# Substitutions in a minibinder against the mRNA interferase YoeB

Target, the bacterial mRNA interferase YoeB: MKFQYESQAVQKYFGDFELMQRKIGKDLTKSIKKRCDQLKAADNFAIYLDTGLGKPHPLTGNLKGYFGISVSGQIRLIVKPIVESFDLRSFQNCDSVIIKGVMDYHGSKHEWLIP

Starting design, a 92-residue minibinder: SSEEERGLNHDELMVLIRRKLRHRYRVLKGVADREGISERDAREILRRARRAARRYIRMAERATPEEILELMDEHRDVVLEFSDEVLDIAAQ

Computed backbone of the complex, before any changes:
């Protein structure tokens, strides 16, 4: 799938993994790169969801419309499929996602690691 | 979803497992292609991933529908776990 980025800050890190590595460390950057490669290798969003990899799940509240995809431990890649509705047909026709960022989920506290 | 899956019989669950494995295999092949590892290394990784998938299918074939649901959750990474090996080779 094709990537778009929600902000210039997100685009900067996802376009430069050496810069990302300096911000969040080598191991986490490798895990994020792996998820990105897997997302990019999937022809559409429905195929990626069907793999089950990273336990992709729809988010709620202020992140409604986004999916969380596990990267490492409690750390998730946050993406938005570019679709008009949340159904199988729309996901089968979705070839693009927006990268919002990387969030650390620990307890009730949620912290953006990227941007 | 696992709620929709709980209504499926053995044959329906096996169709679902095989479909998911085909999609995982497609994604793994795409990862290998994008990372640009050698054709020999890609072929060996994909062969081992197919072998892992066949072992998982055989476990599911011998299981009850309830046991298959547990296997599907425990084996969520089958095939795609080889993406780590692709990245390790590409980094050398």
């Amino acid at each position: 799938m094709k990537f778009q980025y929600e902000s210039q800050a997100v685009q900067k890190y996802f376009g430069d993994f050496e810069l990302m590595q300096r911000k969040i460390g080598k191991d986490l950057t490798k895990s994020i790169k792996k998820r990105c490669d897997q997302l990019k290798a999937a022809d559409n969003f429905a195929i990626y969801l069907d793999t089950g990899l990273g336990k992709p799940h729809p988010l709620t509240g202020n992140l409604k419309g986004y999916f969380g995809i596990s990267v490492s431990g409690q750390i998730r890649l946050i993406v938005k499929p570019i679709v008009e509705s949340f159904d199988l047909r729309s996901f089968q026709n979705c070839d693009s996602v927006i990268i919002k960022g990387v969030m650390d989920y620990h307890g009730s506290k949620h912290e953006w690691l990227i941007p | 979803s696992s709620e929709e899956e709980r209504g499926l019989n053995h044959d329906e669950l096996m169709v679902l497992i095989r479909r998911k494995l085909r999609h995982r295999y497609r994604v793994l092949k795409g990862v290998a292609d994008r990372e640009g590892i050698s054709e020999r290394d890609a072929r060996e990784i994909l062969r081992r991933a197919r072998r892992a998938a066949r072992r998982y299918i055989r476990m599911a074939e011998r299981a009850t529908p309830e046991e298959i649901l547990e296997l599907m959750d425990e084996h969520r990474d089958v095939v795609l776990e080889f993406s780590d090996e692709v990245l390790d080779i590409a980094a050398q």

The site on YoeB runs from Lys30 to Lys55. It includes a helical face rich in lysine (Lys30, Lys33, Lys34), a second helical patch (Ile47, Asp50, Thr51) and the loop that follows (Gly52, Leu53, Lys55). The binder meets this surface with its helices 2 and 4.

All structures and binding effects here are computed rather than measured, and they may be mistaken. Each candidate is made from the template, meaning the best design so far, and is compared with it. The starting design is the first template.

## 1. Candidate p.His23Tyr

Versus the template, the p.His23Tyr variant is predicted to be much the weaker binder. His23, on binder helix 2, rests against target Ile47 and Asp50 and hydrogen-bonds to Asp50. With tyrosine there, no reliable complex emerges. The longer ring probably cannot fit the same space while keeping that bond.

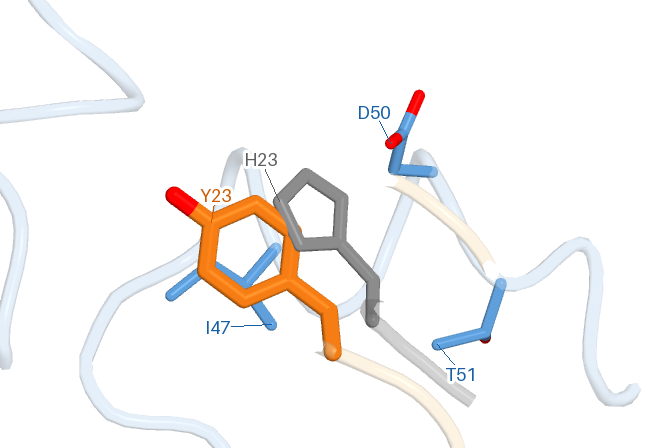
Close-up of p.His23Tyr, with the old side chain in gray, the new one in orange and target Ile47, Asp50 and Thr51 in blue. The close-ups each come from a single predicted structure, whose polar contacts are dashed; some don't hold up in repeat predictions, and the text doesn't count them.

## 2. Candidate p.Arg19Lys

After p.Arg19Lys, the binder is expected to show a large loss in affinity relative to the template. Arg19, on binder helix 2, forms a salt bridge with target Asp50. Lysine keeps the charge, yet the variant cannot be placed with confidence, suggesting that arginine's reach or its broad guanidinium group matters.

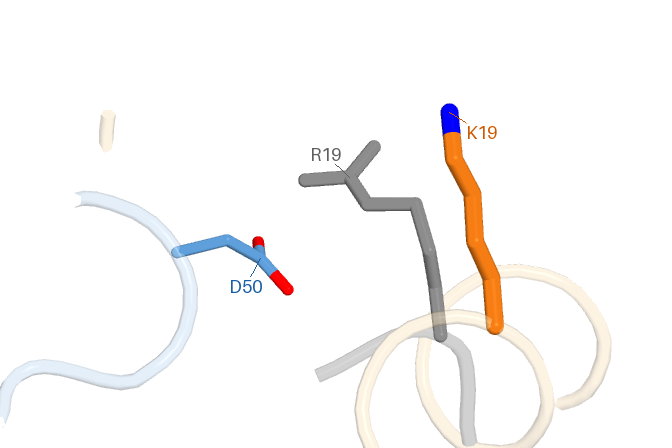
The p.Arg19Lys substitution beside target Asp50.

## 3. Candidate p.Arg19Pro with p.Arg76Asn

The predicted affinity conferred by p.Arg19Pro and p.Arg76Asn trails that of the template. Binder Pro19 loses the salt bridge and only grazes target Asp50. On binder helix 4, Arg76 lies against target Gly52 and Lys55, whereas Asn76 hydrogen-bonds to the Gly52 backbone and touches Leu53. Binder Val79 also reaches Leu53, while binder Leu80 leaves target Thr51 and Leu53 for Lys34. The new loop contacts may explain why the loss is milder than with p.Arg19Lys, but neither substitution is tested alone.

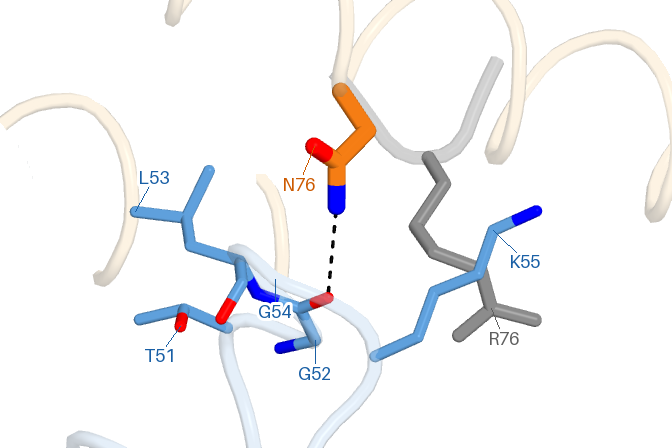
The p.Arg76Asn substitution beside target residues Thr51 to Lys55.

## 4. Candidate p.Val27Ser with p.Leu87Tyr

Against the target, the variant with p.Val27Ser and p.Leu87Tyr is predicted to perform far worse than the template. Val27 on binder helix 2 sits against target Gln38 and Ala42, and Leu87 on binder helix 4 against target Lys34. The variant has no dependable binding mode. Serine offers less nonpolar surface and tyrosine adds rigid bulk, so either could be responsible.

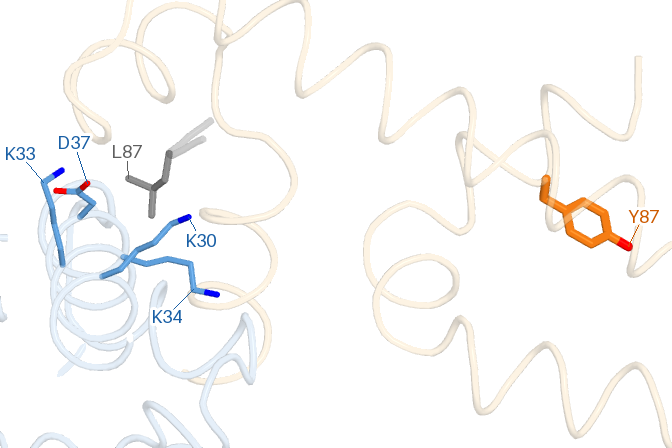
The p.Leu87Tyr substitution laid onto the earlier design's pose, with target Lys30, Lys33, Lys34 and Asp37.

## 5. Candidate p.Arg19Lys with p.Glu35Gln

Versus the template, the variant with p.Arg19Lys and p.Glu35Gln is modelled as a far weaker binder. Glu35, on binder helix 2, pairs with target Lys33, although it also lies near the like-charged target Asp37. Glutamine removes its charge, and no convincing complex results. Because p.Arg19Lys, facing target Asp50, is already very costly alone, the effect of glutamine remains unknown.

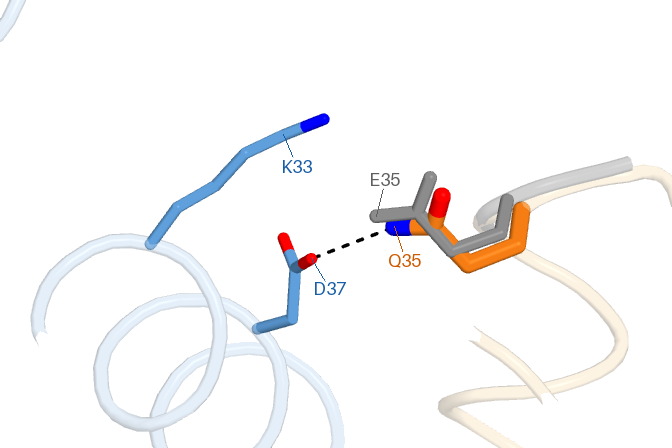
The p.Glu35Gln substitution beside target Lys33 and Asp37.

## 6. Candidate p.Glu35Met

After p.Glu35Met, the binder is predicted to lose much of the template's affinity. Methionine cannot form the salt bridge to target Lys33, and the binder's position becomes uncertain. That attraction appears to be worth more than any relief from the repulsion of target Asp37.

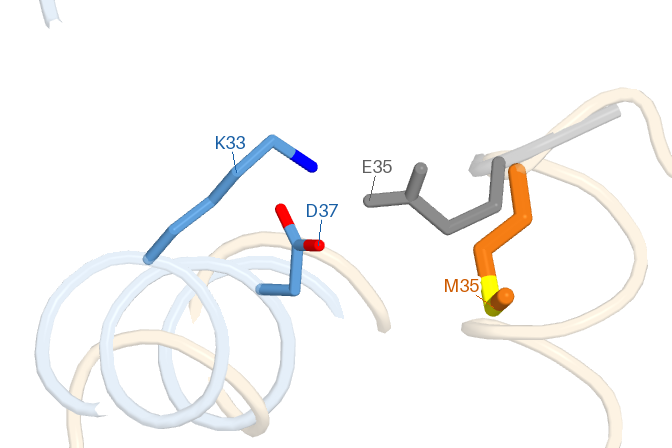
The p.Glu35Met substitution laid onto the earlier design's pose, with target Lys33 and Asp37.

## 7. Candidate p.Leu87Met

The computed affinity conferred by p.Leu87Met far exceeds that of the template. Leucine touches only target Lys34, while methionine lies across Lys30, Lys33 and Lys34. Lysines have long hydrocarbon stems beneath their charged tips, and a flexible, unbranched side chain plausibly fits among them better. Elsewhere, binder Arg34 moves from target Ala41 to Asp37, binder Arg76 leaves target Gly52, and binder Asp84 loses its packing against target Lys34 but keeps the salt bridge. This candidate becomes the template.

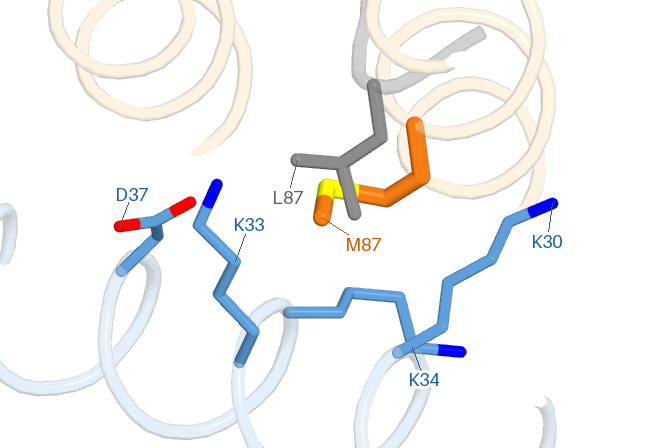
The p.Leu87Met substitution with target Lys30, Lys33, Lys34 and Asp37.

## 8. Candidate p.Arg24Phe

Against the target, the p.Arg24Phe variant is expected to perform much worse than the template, which now carries Met87. Arg24, on binder helix 2, leans on target Thr51 and hydrogen-bonds to its backbone. The phenylalanine ring has no donor and scarcely reaches Thr51. Binder Lys20 also loses its bond to the target Asp50 backbone. New packing, such as binder Val27 on Thr51, apparently does not compensate.

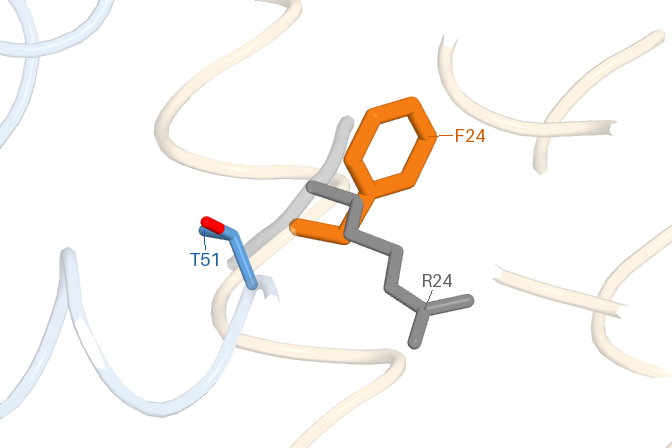
The p.Arg24Phe substitution beside target Thr51.

## 9. Candidate p.Asp84Pro with p.Asp88Gln

Versus the template, the variant with p.Asp84Pro and p.Asp88Gln is predicted to bind far more weakly. On binder helix 4, Asp84 and Asp88 form salt bridges with target Lys34 and Lys30, respectively. Neither replacement keeps a stable contact, and the binder docks differently. Lost charge pairing is a likely cause, though proline may also distort the helix.

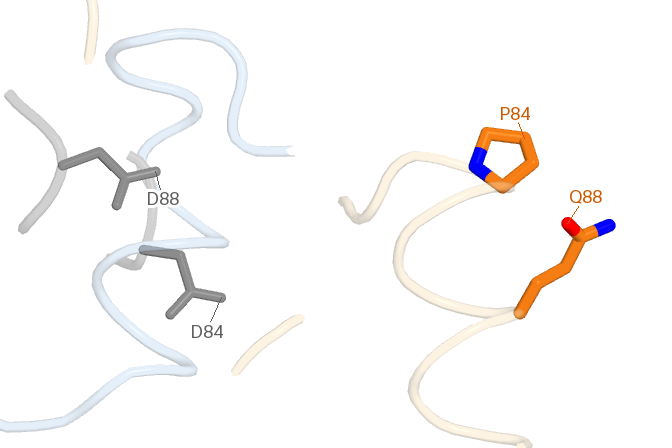
The p.Asp84Pro and p.Asp88Gln substitutions, with the old binder laid onto the new pose.

## 10. Candidate p.Lys20Phe with p.Arg24Leu

After p.Lys20Phe and p.Arg24Leu, the binder shows a steep fall in modelled affinity relative to the template. Lys20, on binder helix 2, holds target Asp50 through a salt bridge, a backbone hydrogen bond and packing, whereas Phe20 rests on target Thr51. Binder Leu24 touches target Thr51 and Leu53 without arginine's hydrogen bond. Binder Arg76 leaves target Lys55 and bonds to the Thr51 backbone, but the new contacts seem a poor exchange for the polar ones lost.

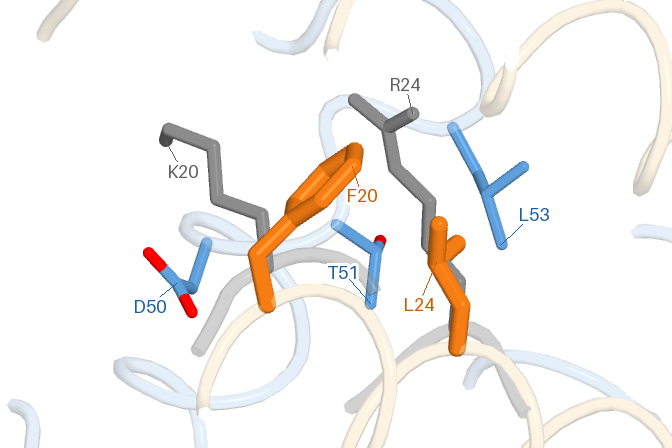
The p.Lys20Phe and p.Arg24Leu substitutions with target Asp50, Thr51 and Leu53.

## 11. Candidate p.Met87Phe

The predicted affinity conferred by p.Met87Phe falls far short of the template's. Phenylalanine keeps contact with target Lys34 and adds Asp37, but gives up Lys30 and Lys33. The salt bridge from binder Glu35 to target Lys33 disappears too. Hydrophobicity alone thus seems insufficient here, and a rigid ring probably cannot follow the lysine stems as methionine does.

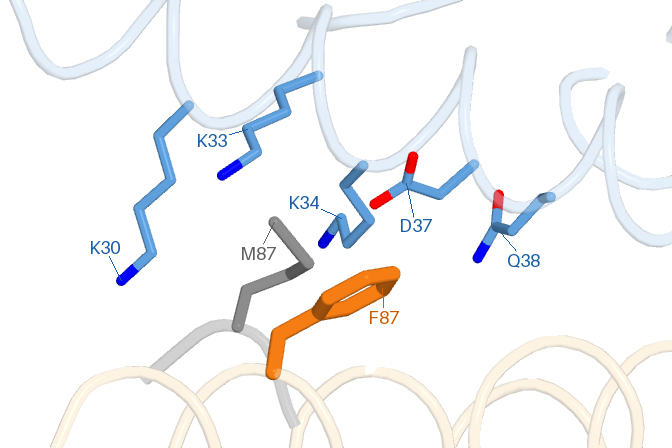
The p.Met87Phe substitution with target Lys30, Lys33, Lys34, Asp37 and Gln38.

## 12. Candidate p.Arg19Tyr with p.Arg24Gln

Against the target, the variant with p.Arg19Tyr and p.Arg24Gln is computed to fare far worse than the template. The two arginines supply a salt bridge to target Asp50 and a hydrogen bond to the target Thr51 backbone. With neutral replacements, no trustworthy arrangement is found. This fits the other losses at both positions, although their shares cannot be separated.

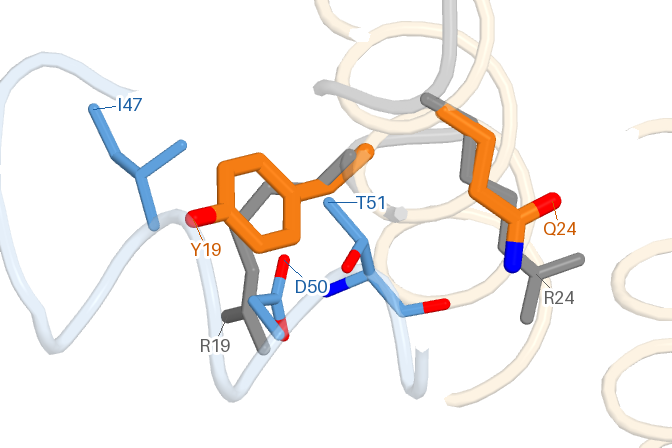
The p.Arg19Tyr and p.Arg24Gln substitutions laid onto the earlier design's pose, with target Ile47, Asp50 and Thr51.

## 13. Candidate p.Arg19Glu with p.Arg34Lys

Versus the template, the variant with p.Arg19Glu and p.Arg34Lys is expected to be much the weaker binder. Glutamate puts a negative charge where arginine pairs with target Asp50. Lysine preserves the charge of binder Arg34, which lies on helix 2 against target Asp37 and Lys40. The charge reversal is the likelier cause, but the complex is too uncertain to confirm this.

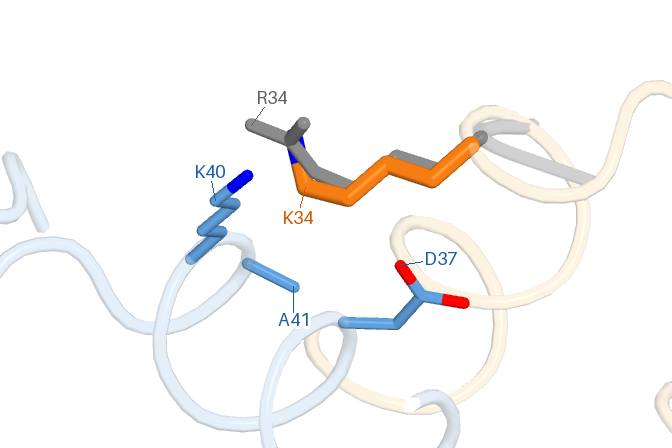
The p.Arg34Lys substitution beside target Asp37, Lys40 and Ala41.

## 14. Candidate p.Arg34Gln with p.Leu80Lys

After p.Arg34Gln and p.Leu80Lys, a large loss in affinity is predicted relative to the template. Glutamine removes a charge beside target Asp37 and Lys40, while lysine introduces one where Leu80, on binder helix 4, meets target Leu53. The variant has no well-defined placement. A positive charge plausibly suits neither this nonpolar contact nor the target's nearby lysines, though this candidate alone cannot assign the loss.

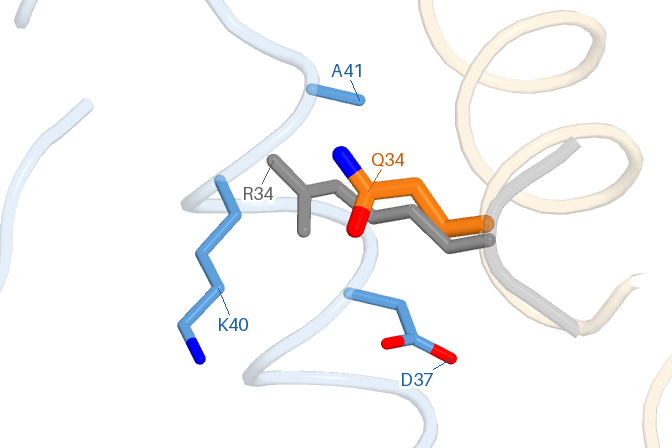
The p.Arg34Gln substitution laid onto the earlier design's pose, with target Asp37, Lys40 and Ala41.

## 15. Candidate p.Leu16Ser with p.Arg76Gly

The modelled affinity conferred by p.Leu16Ser and p.Arg76Gly trails the template's by a wide margin. Leu16, on binder helix 2, has no lasting target contact, while binder Arg76 lies along target Lys55 despite their like charges. The variant cannot be docked reliably. Glycine removes that side chain and may loosen helix 4, and serine may weaken the binder's own fold.

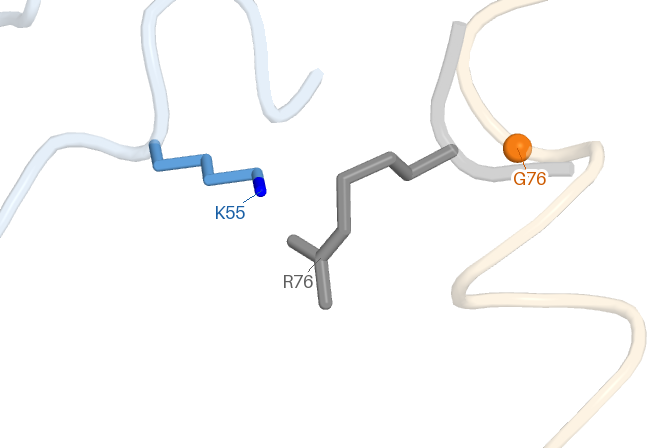
The p.Arg76Gly substitution beside target Lys55.

## 16. Candidate p.Arg24Ile

Against the target, the p.Arg24Ile variant is predicted to perform far worse than the template. Isoleucine still touches target Thr51, but its side chain cannot bond to the backbone there, and binder Met87 loses contact with target Lys30. Together with the phenylalanine and leucine variants, this points to the hydrogen bond as a key contribution of binder Arg24.

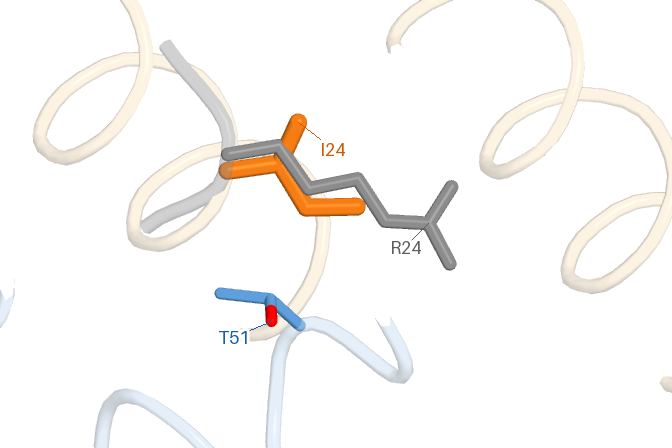
The p.Arg24Ile substitution beside target Thr51.

## 17. Candidate p.Arg34Gln

Versus the template, the p.Arg34Gln variant is predicted to be about as good a binder. Glutamine gives up both the packing and the like-charge approach to target Lys40, and hydrogen-bonds to the side chain and backbone of target Asp37. These changes appear to balance, and the template is retained. The result also suggests that p.Leu80Lys drives the loss in candidate 14.

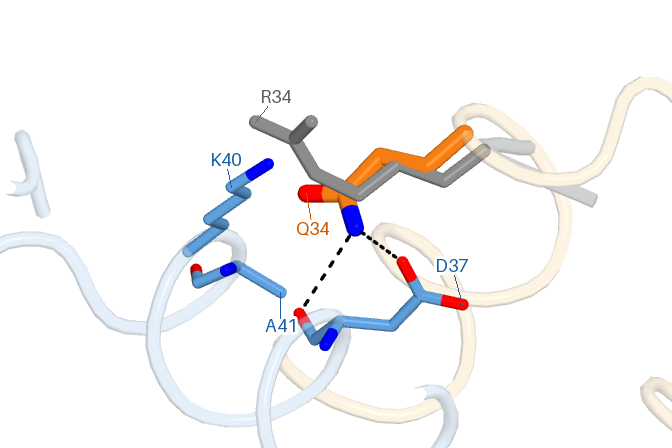
The p.Arg34Gln substitution beside target Asp37, Lys40 and Ala41.

## 18. Candidate p.Leu21Ala with p.Glu44Arg

After p.Leu21Ala and p.Glu44Arg, the binder is expected to show a gain in affinity over the template. Neither binder position, 21 on helix 2 or 44 on helix 3, makes a persistent target contact before or after. Binder Val27 adds a contact with target Ala41, and binder Arg76 regains target Gly52. A small adjustment of the helices is possible, but the contacts do not clearly explain the gain or credit either substitution. Both are carried forward.

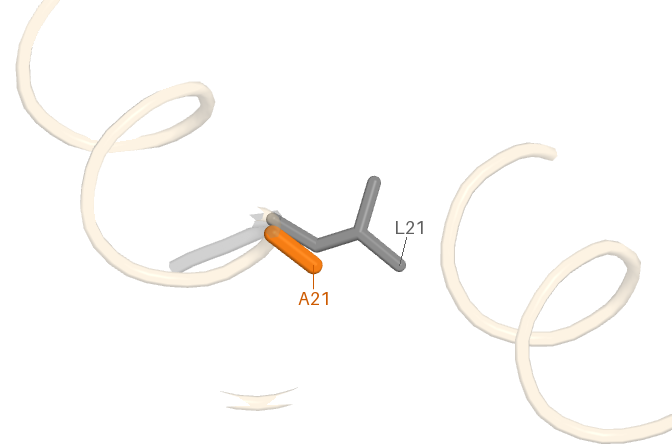
Close-up of the p.Leu21Ala substitution in the binder.

## The resulting design

The best design overall carries p.Leu21Ala, p.Glu44Arg and p.Leu87Met. Its interface is modelled with confidence, and it is predicted to bind far better than the starting design.

Final sequence: SSEEERGLNHDELMVLIRRKARHRYRVLKGVADREGISERDARRILRRARRAARRYIRMAERATPEEILELMDEHRDVVLEFSDEVMDIAAQ

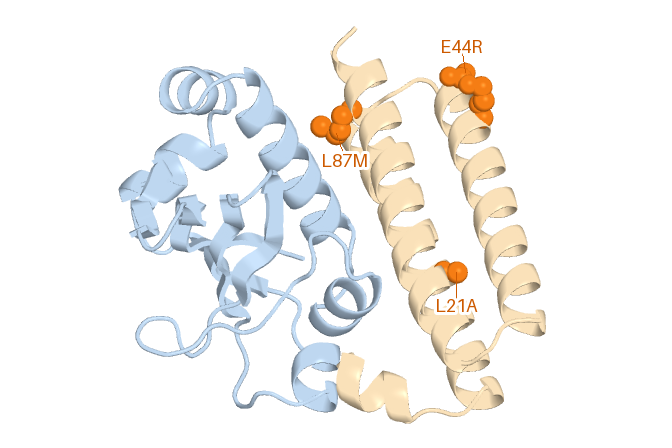
The whole final complex, with the target in pale blue, the binder in pale orange and the side chains that differ from the start as orange spheres.

## What YoeB wants from a binder

Around target Asp50 and Thr51, the predictions favor positive charges and hydrogen-bonding groups on binder helix 2. Binder Arg19, Lys20 and His23 converge on Asp50, and binder Arg24 bonds to the Thr51 backbone. Further along that helix, Val27 and Val31 supply compact packing, position 34 accepts arginine or glutamine, and Glu35 offers an acid to target Lys33. Binder Arg26 pairs with target Asp43 in the final model, but is untested.

On binder helix 4, the predictions favor a flexible methionine at position 87 across the stems of target Lys30, Lys33 and Lys34, flanked by binder Asp84 and Asp88 to meet the charged tips. A nonpolar residue at binder position 80 appears to suit target Leu53. Positions away from the interface can also matter.

The predictions disfavor lysine at binder position 19, tyrosine at 23, hydrophobic replacements at 24 or 35, and phenylalanine at 87. With less certainty, because the evidence comes from paired substitutions, they also argue against a positive charge at 80 and against removing the acids at 84 and 88.